Substitutions in an antibody against an actinomycete glyoxalase

The target is a glyoxalase from Actinomycetes, or possibly a single domain of it. The site of interest consists of helical surface and an adjoining loop, and the binder is an antibody Fv, a pair of heavy and light variable domains. All structures and effects on binding described here are computed predictions, and none has been measured.

Target sequence: MSTTRLRQITHSAATTFSSSTDLTGALIRAAIAHGEHEKRIGAEDPNWPHWYAAYMVAEQAGTELPV

Starting antibody: VH: EVQLVESGGGLVQPGGSLRLSCAASGFTFSNYDMNWVRQAPGKGLEWVGEIESKANSYTTHYAESVKGRFTISRDDSKNSLYLQMNSLKTEDTAVYYCARLKPPLFGPRGGYLKHAPWGQGTTVTVSS VL: DIVMTQTPLSLSVTPGQPASISCKSSQSVDLEGELDLLNWVLQKPGQSPQRLIYEASKRSSGVPDRFSGSGSGTDFTLKISRVEAEDVGVYYCMQVYSNITFGQGTKLEIK

Folding the sequences together gives this model.
């Protein structure tokens, strides 16, 4: 593997789901967390698709979750 | 202020018809499923039915006890929910509430978390 | 339809004492192990119902912390750590998983 491929693995590993059940669980967890985000900001957030995606990517990567 | 206000209740004979209205304010009405719940004198709460949001094509669901006799509709341009009650029976006597009860499972949920509005209720009496 | 069974149907409690209400559903009201779609509703005398607890354990805005909800799947509990006079009324569990159904109600009175 080249040094470039190692950097790609550390920065941009693909997010994948093993089944529709796995994806559904991740979506529900993102929705729950986004609801708590909306409570904190005091408003409904129409940008929820991006927020869910960021949450799901971070969750699978084990990185700091959006709040 | 988030608010629901029912109207249209009254006295009607068995076999008659009545139409209830619910005026909503203070939230984006078209984003939410809406429900009718009733309470017979001295009894518990009974779900009557629901109409889903615009995003879910306004699909309706009914309790078995009212299916075929009651029709739920909405007009999102007027922030209004309706219950058409036909072939009324004495057991339909109750206070009727409109309520926003179901979570939006996906998309903005903050309104559901923050408020769970019920109207004040409107009384329907079916008696000969 | 999902049948919701509450016990007890009536409580008479000395002020300052705890109260506990059980709610059992005939089938799971849990989405994928992640979310219990179970609410607790209070109807005070002469008033419309009001939500106390949503998602099994989360308190609605303005609900005192002496109210707590717990449980998952099919078994749920509402607890009041110290009952006050303003807590009188009828408590309903309500599932919002499918076509909505309510428990029979538990009437709480002060003795």
């Amino acid at each position: 593997m080249s040094t470039t491929r190692l950097r790609q693995i550390t920065h941009s590993a693909a997010t994948t789901f093993s089944s529709s059940t796995d994806l559904t669980g991740a979506l529900i967890r993102a929705a729950i967390a986004h609801g708590e985000h909306e409570k904190r900001i005091g408003a409904e957030d129409p940008n929820w698709p991006h927020w869910y995606a960021a949450y799901m990517v971070a969750e699978q990567a084990g990185t700091e979750l959006p709040v | 202020e988030v608010q629901l206000v029912e109207s249209g209740g009254g006295l009607v004979q068995p076999g008659g018809s009545l139409r209830l209205s619910c005026a909503a304010s203070g939230f984006t009405f078209s984003n939410y499923d809406m429900n009718w719940v009733r309470q017979a004198p001295g009894k518990g709460l009974e779900w009557v039915g629901e109409i889903e949001s615009k995003a879910n094509s306004y699909t309706t669901h009914y309790a078995e006890s009212v299916k075929g006799r009651f029709t739920i509709s909405r007009d999102d341009s007027k922030n209004s929910l309706y219950l058409q009650m036909n072939s009324l029976k004495t057991e339909d006597t109750a206070v009727y509430y409109c309520a926003r009860l179901k979570p939006p499972l996906f998309g903005p949920r903050g309104g559901y978390l923050k408020h769970a509005p019920w109207g004040q209720g409107t009384t329907v009496t079916v008696s000969s | 339809d999902i049948v919701m069974t509450q016990t007890p149907l009536s409580l008479s409690v000395t002020p300052g004492q705890p109260a506990s209400i059980s709610c059992k559903s005939s089938q799971s009201v849990d989405l994928e192990g992640e979310l219990d779609l179970l609410n607790w509703v209070l109807q005070k005398p002469g008033q419309s119902p009001q939500r106390l607890i949503y998602e099994a354990s989360k308190r609605s805005s303005g609900v005192p912390d002496r109210f707590s909800g717990s449980g998952s799947g099919t078994d749920f509990t509402l607890k009041i750590s110290r009952v006050e006079a303003e807590d009188v009324g009828v408590y309903y569990c309500m599932q919002v998983y499918s076509n909505i159904t309510f428990g029979q109600g538990t009437k709480l009175e002060i003795k």

Numbering runs sequentially along each chain and follows no antibody scheme. Antibody residues are marked heavy or light, and residues without a chain name belong to the target.

The helical part of the site offers hydrophobic L27, I28, A31 and I32, aromatic W48 and Y52, and charged R29, E36, E38 and K39. The loop, G42 to P46, carries acidic E44 and D45. At the start, the third heavy-chain binding loop, CDR-H3, makes most of the contacts, through heavy F106 to heavy L113. The first light-chain loop, CDR-L1, lies against I28 and I32. Each design is built on the best so far, called the incumbent, and is compared with it.

Design 1 makes heavy P108H and heavy R109F in CDR-H3. The proline rests against E44 and W48, and the arginine forms a backbone hydrogen bond with E38. The pair is predicted to be roughly neutral, so the starting antibody remains the incumbent. Histidine keeps the proline's partners, reaches D45 and hydrogen bonds to E38, while phenylalanine settles on A31 and I32. Losses elsewhere, including the bond from heavy Y32 to E44, may cancel these gains.

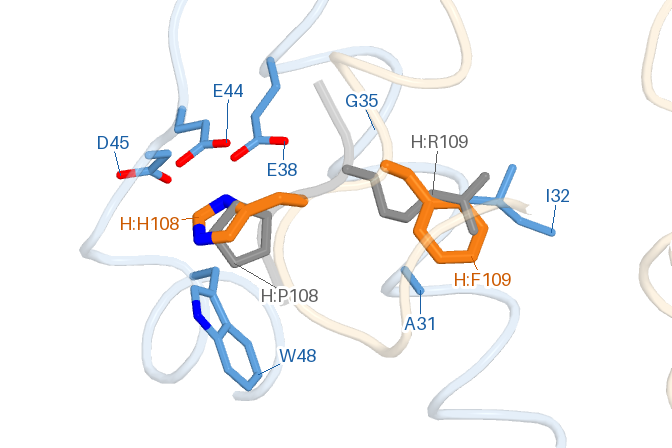
Heavy P108H and heavy R109F near target A31, I32, E38, E44 and W48, with old side chains gray, new ones orange and target residues blue. Only one of the repeated predictions is pictured each time, with dashes for its possible hydrogen bonds; only those that persist from model to model count as bonds in the text.

Design 2 combines heavy F106L with heavy P108K. The phenylalanine covers the hydrophobic patch of L27, I28, A31 and Y52, and the proline meets E44 and W48. The change is predicted to be deleterious and is dropped. No reliable bound structure emerges, so the new contacts are unknown. Leucine may cover the patch less fully, or lysine may loosen a loop that proline holds in shape.

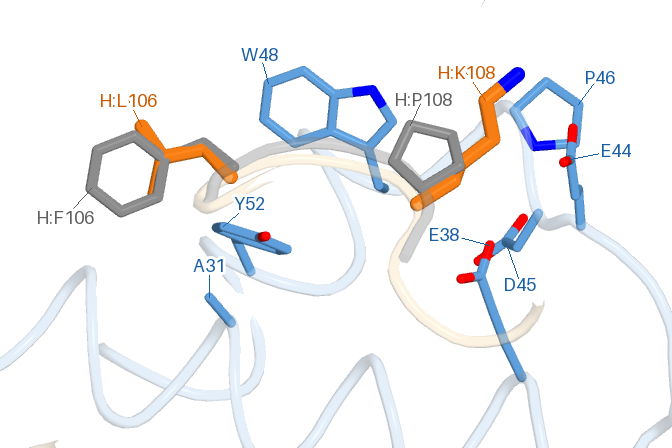
Heavy F106L and heavy P108K with target A31, E44, W48 and Y52.

Design 3 pairs heavy R109Y with light K58I. The arginine has its backbone bond to E38, and the lysine, in CDR-L2, forms a salt bridge with E36. Together they are predicted to be deleterious, and the antibody cannot be placed with confidence. Both substitutions remove positive charge near an acidic surface, which may matter, although the arginine was replaced without net cost in design 1.

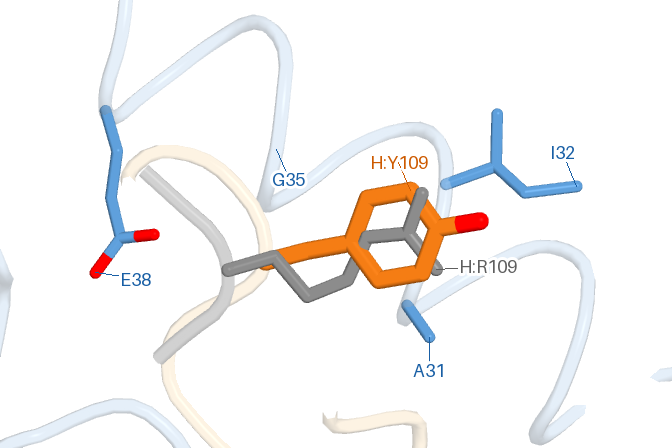
Heavy R109Y beside target A31, I32, G35 and E38.

Design 4 introduces heavy K102R and heavy L113Y, both in CDR-H3. The lysine has no persistent target contact, while the leucine lies against G35 and K39. This pair is predicted to be beneficial and becomes the incumbent. Tyrosine packs against G35 and E36, and CDR-L1 gains contacts with G25 and I28. Because G35 has no side chain, it plausibly leaves room on the helix for a flat ring. The new arginine makes no steady contact either, but an indirect contribution cannot be excluded.

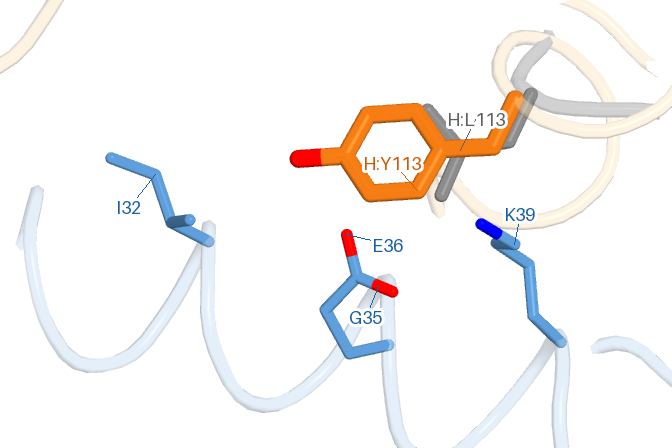
Heavy L113Y beside target I32, G35, E36 and K39.

Design 5 tries heavy G107L and heavy P108S. The glycine makes a backbone hydrogen bond to Y52, next to the proline's contacts with E44 and W48. The result is predicted to be strongly deleterious, with no dependable model of the complex. Glycine permits unusual backbone angles and proline restricts them, so replacing both may undo a turn that fits against the target's aromatic residues.

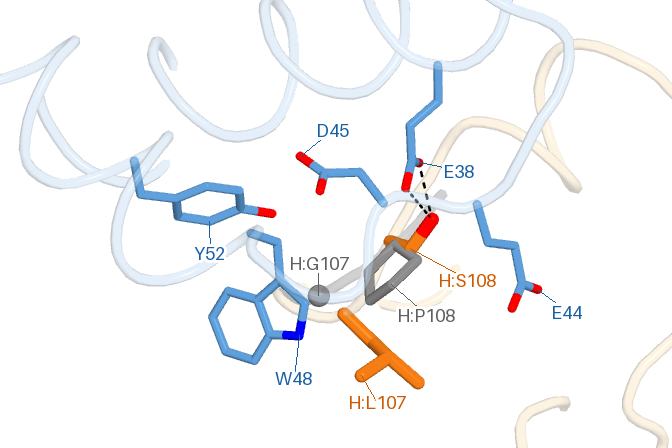
Heavy G107L and heavy P108S with target E38, E44, W48 and Y52.

Design 6 makes the single substitution heavy G110Y, at a glycine whose backbone bonds to E38. It is predicted to be beneficial and is carried forward. Tyrosine preserves that bond and lays its side chain along E38, K39, G42, A43 and E44, where helix gives way to loop. Light Y54 also gains a hydrogen bond to K39, though heavy Y113 loses touch with E36. The likely reason for the gain is that the ring covers surface that glycine leaves bare, including the nonpolar stems of charged side chains.

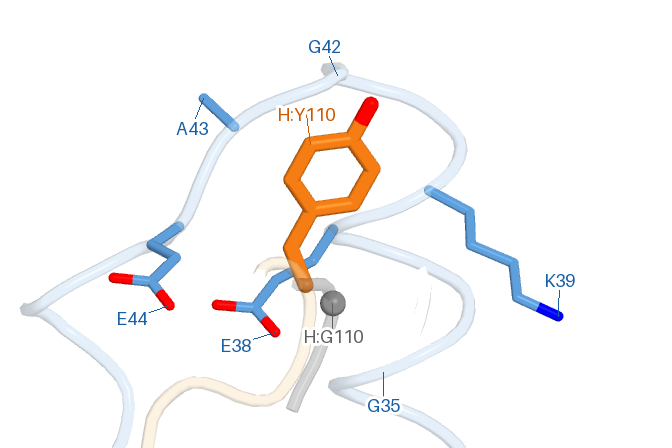
Heavy G110Y with target E38, K39, G42, A43 and E44.

Design 7 carries heavy P108G and heavy R109S, replacing the proline on E44 and W48 and the arginine bonded to E38. The prediction is strongly deleterious. Serine keeps the backbone bond to E38 and glycine makes one to E44, but the proline's packing is gone. Heavy F106 also loses A31, and heavy Y113 loses G35. A more flexible loop may sit less snugly along its whole length, even with hydrogen bonds in place.

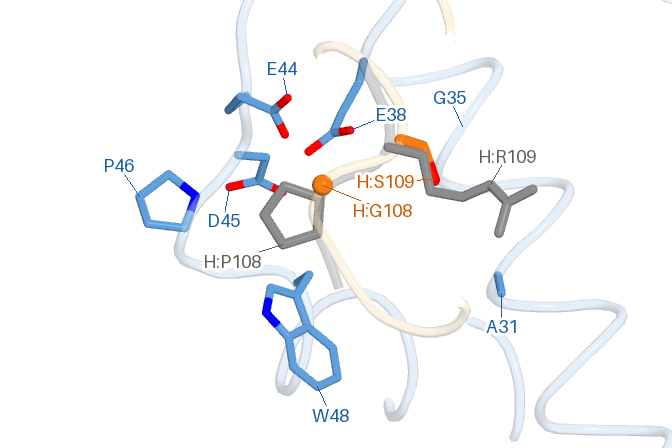
Heavy P108G and heavy R109S near target G35, E38, E44 and W48.

Design 8 makes heavy R109G and heavy Y110D. Both old residues bond to E38 through the backbone, and the tyrosine also covers the junction of helix and loop. These substitutions are predicted to be strongly deleterious. The backbone bonds survive, and aspartate hydrogen bonds to H34 and Y52, but its negative charge sits close to E38. Repulsion and the loss of the ring's packing probably outweigh the new bonds, and the added glycine may contribute.

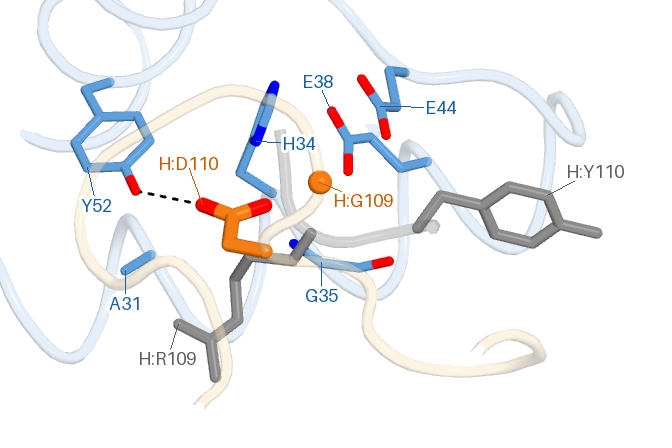
Heavy R109G and heavy Y110D near target H34, E38, E44 and Y52, with the old binder laid onto the new pose.

Design 9 joins heavy Y113K to light E34P. In the incumbent, the tyrosine touches G35 and K39, while the glutamate lies against I28 and forms a salt bridge with R29. A strongly deleterious effect is predicted, and the binding arrangement is uncertain. Lysine could be repelled by K39, and proline could distort CDR-L1, but the two effects cannot be separated.

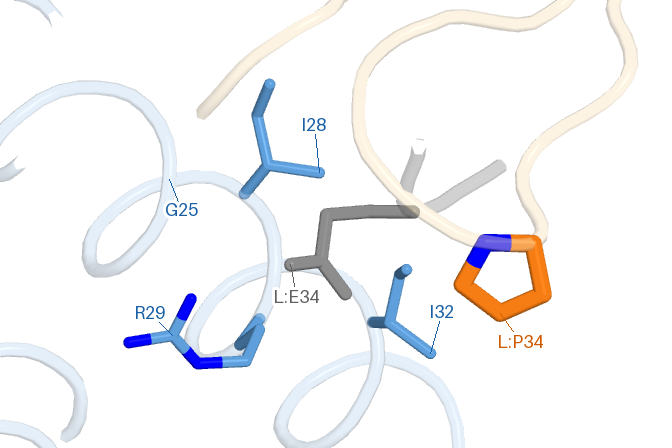
Light E34P beside target G25, I28, R29 and I32.

Design 10 combines heavy P108G and heavy Y110F. The proline contacts E44 and W48, and the tyrosine stretches from E38 to E44. The combination is predicted to be strongly deleterious and yields no trustworthy pose. Phenylalanine lacks only the tyrosine's hydroxyl, whereas the glycine substitution is shared with design 7. That casts suspicion on the loss of proline, without showing that the hydroxyl is dispensable.

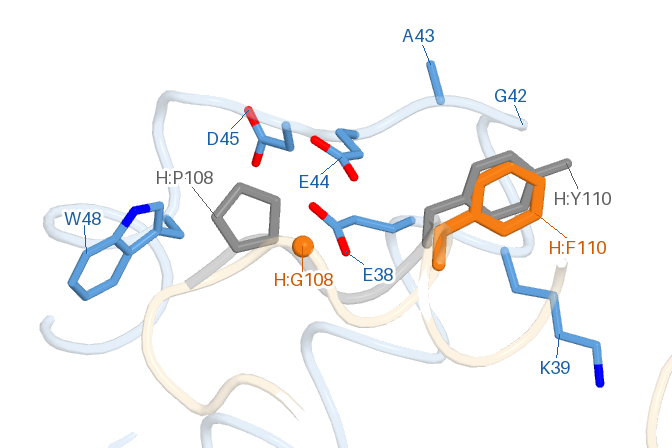
Heavy P108G and heavy Y110F with target E38, K39, E44 and W48.

Design 11 introduces heavy F106Y and heavy G107F. The old phenylalanine now touches W48 as well as its hydrophobic patch, and the glycine bonds to Y52. The pair is predicted to be strongly deleterious, leaving no contacts that can be read reliably. A hydroxyl may be costly to bury in that patch, and a second ring may crowd the turn.

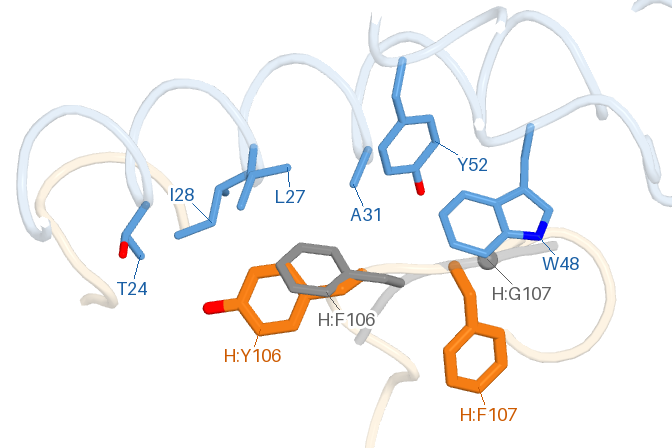
Heavy F106Y and heavy G107F with target L27, I28, A31, W48 and Y52.

Design 12 makes heavy Y113V and, in the framework, light Y54Q. The heavy-chain tyrosine rests on G35 and K39, and the light-chain one hydrogen bonds to K39. Their replacement is predicted to be strongly deleterious. Valine only grazes K39, and glutamine makes no lasting contact. Neither smaller side chain appears to bridge the gap to this part of the helix.

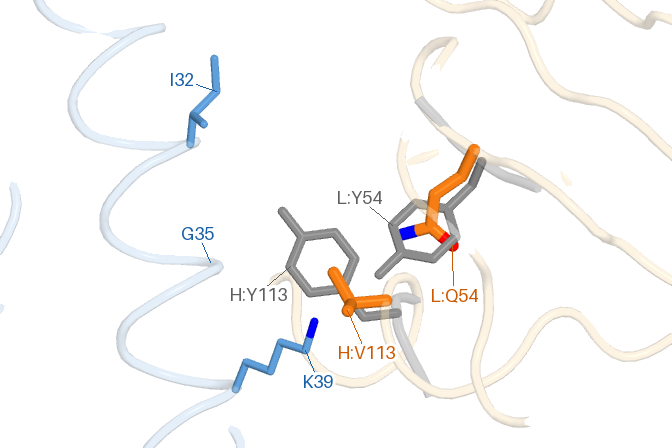
Heavy Y113V and light Y54Q near target I32, G35 and K39.

Design 13 pairs heavy G107I, at the glycine bonded to Y52, with light L31M, at a leucine touching I28. The outcome is predicted to be strongly deleterious, with no well-defined complex. Leucine to methionine is usually a mild exchange, so the likelier cause is the branched isoleucine, which tolerates far fewer backbone shapes than glycine.

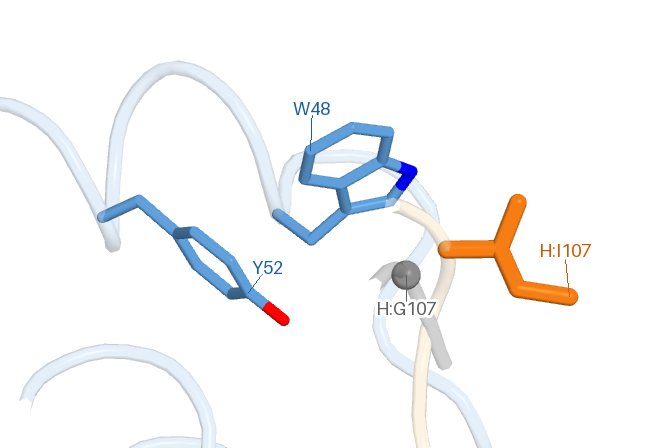
Heavy G107I beside target W48 and Y52.

Design 14 tries heavy Y32K in CDR-H1 and heavy Y113W. The first tyrosine hydrogen bonds to E44, and the second lies on G35 and K39. The change is predicted to be about neutral and is not kept. Lysine has no steady contact, while tryptophan packs against K39. This suggests that the CDR-H1 bond is not essential and that another aromatic ring can serve at heavy 113, though opposing effects could be cancelling.

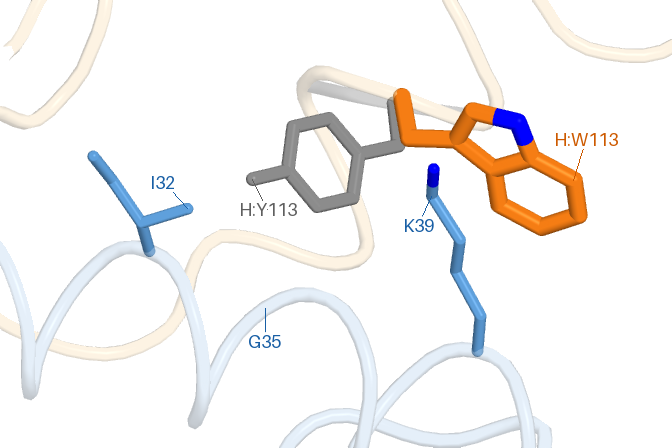
Heavy Y113W with target I32, G35 and K39.

Design 15 carries heavy G107E and light E34N, replacing the glycine bonded to Y52 and the glutamate that meets I28 and R29. It is predicted to be strongly deleterious, and no convincing pose is found. The new glutamate may strain the turn while bringing negative charge toward E38. Asparagine also cannot form the salt bridge with R29.

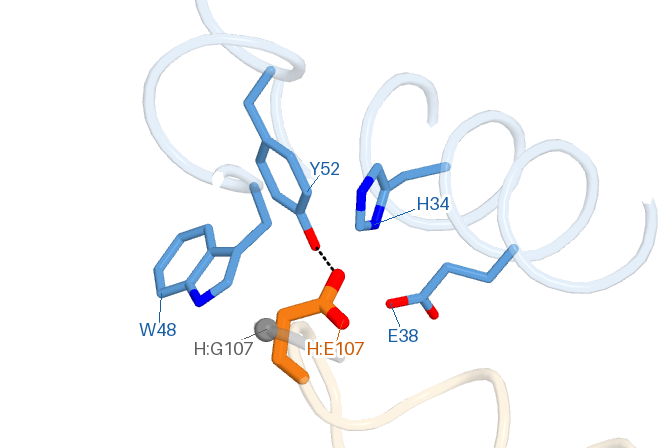
Heavy G107E near target H34, E38, W48 and Y52.

Design 16 makes light Y97L and light I100P in CDR-L3, where neither old residue steadily touches the target. The pair is predicted to be beneficial and enters the incumbent. The new residues make no steady contact either. Elsewhere, light L31 and light E34 gain packing against I32, and heavy R109 against G35. Light E34 gives up I28 and its salt bridge with R29, and heavy F106 loses W48. These exchanges do not clearly explain the gain, which may come from a shift in neighbouring loops.

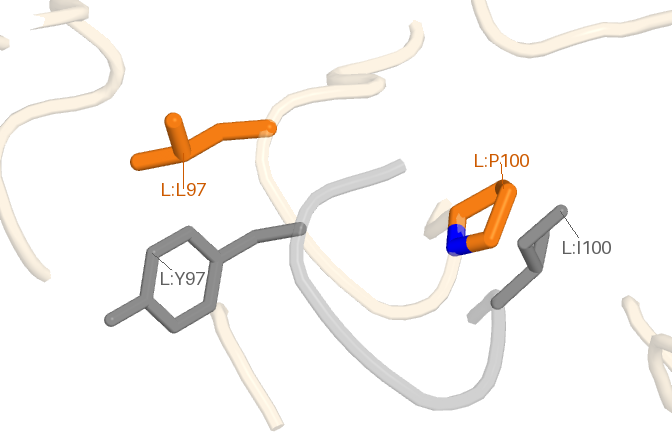
Light Y97L and light I100P, with no target residue close enough to be drawn.

Design 17 makes heavy P108T alone, at the proline resting on E44 and W48. The substitution is predicted to be deleterious. Threonine touches E38, E44 and D45 but not W48, while heavy G111 loses its backbone bond to E44 and heavy Y113 leaves G35. The salt bridge from light E34 to R29 returns without rescuing the design. A compact ring against W48 may help seat the loop, which would also fit the tolerance of histidine in design 1.

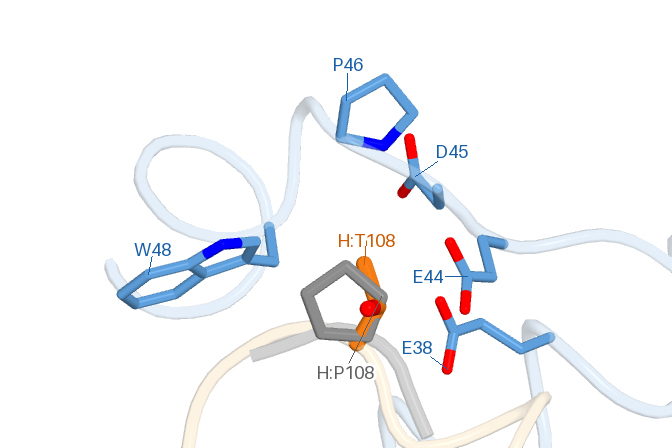
Heavy P108T with target E38, E44, D45, P46 and W48.

Design 18 combines heavy P108K and heavy Y113Q, replacing the proline on E44 and W48 and the tyrosine on G35 and K39. The predicted effect is strongly deleterious. Lysine nevertheless reaches E44, D45 and W48, and glutamine keeps both of the tyrosine's partners and bonds to the backbone of G35. These contacts alone do not explain the result. Flexible side chains may cost more to hold still than rings, and the bond from heavy G111 to E44 is again lost.

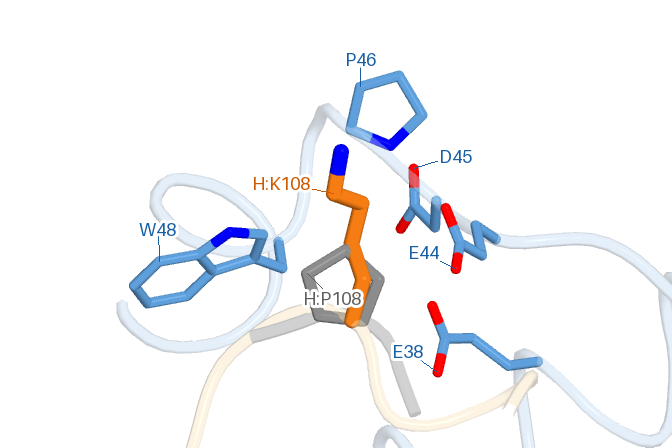
Heavy P108K with target E38, E44, D45, P46 and W48.

The best overall is design 16, which carries heavy K102R, heavy G110Y, heavy L113Y, light Y97L and light I100P. Together these are predicted to be strongly beneficial relative to the start, and the interface is modelled with confidence.

Final antibody: VH: EVQLVESGGGLVQPGGSLRLSCAASGFTFSNYDMNWVRQAPGKGLEWVGEIESKANSYTTHYAESVKGRFTISRDDSKNSLYLQMNSLKTEDTAVYYCARLRPPLFGPRYGYYKHAPWGQGTTVTVSS VL: DIVMTQTPLSLSVTPGQPASISCKSSQSVDLEGELDLLNWVLQKPGQSPQRLIYEASKRSSGVPDRFSGSGSGTDFTLKISRVEAEDVGVYYCMQVLSNPTFGQGTKLEIK

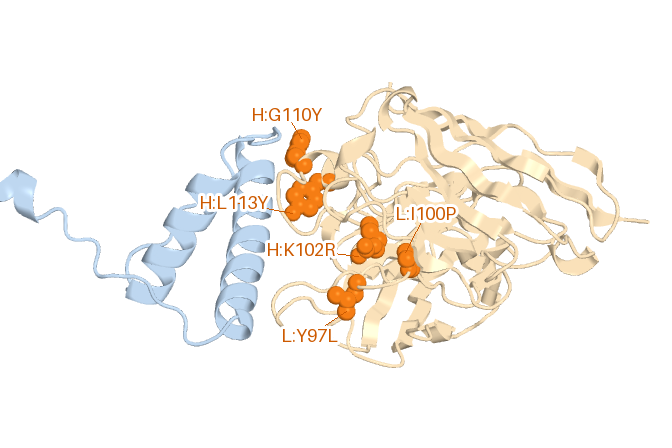
The whole final complex, with the target pale blue, the antibody pale orange and side chains that differ from the start as orange spheres.

For this target, the predictions favor a CDR-H3 that combines ring packing with backbone hydrogen bonds to E38, E44 and Y52. That means phenylalanine at heavy 106 on the hydrophobic patch, glycine at heavy 107, proline at heavy 108 against W48, tyrosine at heavy 110 across the junction of helix and loop, and an aromatic side chain at heavy 113 near G35 and K39. Only the preferences at heavy 108 and heavy 110 rest on single substitutions, and the others are inferred from pairs. On the light chain, the favored arrangement has CDR-L1 packed against I28 and I32, with leucine at light 97 and proline at light 100, and it does not require the salt bridge to R29.

The predictions argue against adding bulk at heavy 107, exchanging the proline at heavy 108 for a residue without a ring, placing negative charge beside E38, or putting a nonaromatic residue at heavy 113. New hydrogen bonds are not predicted to make up for lost ring packing at this site.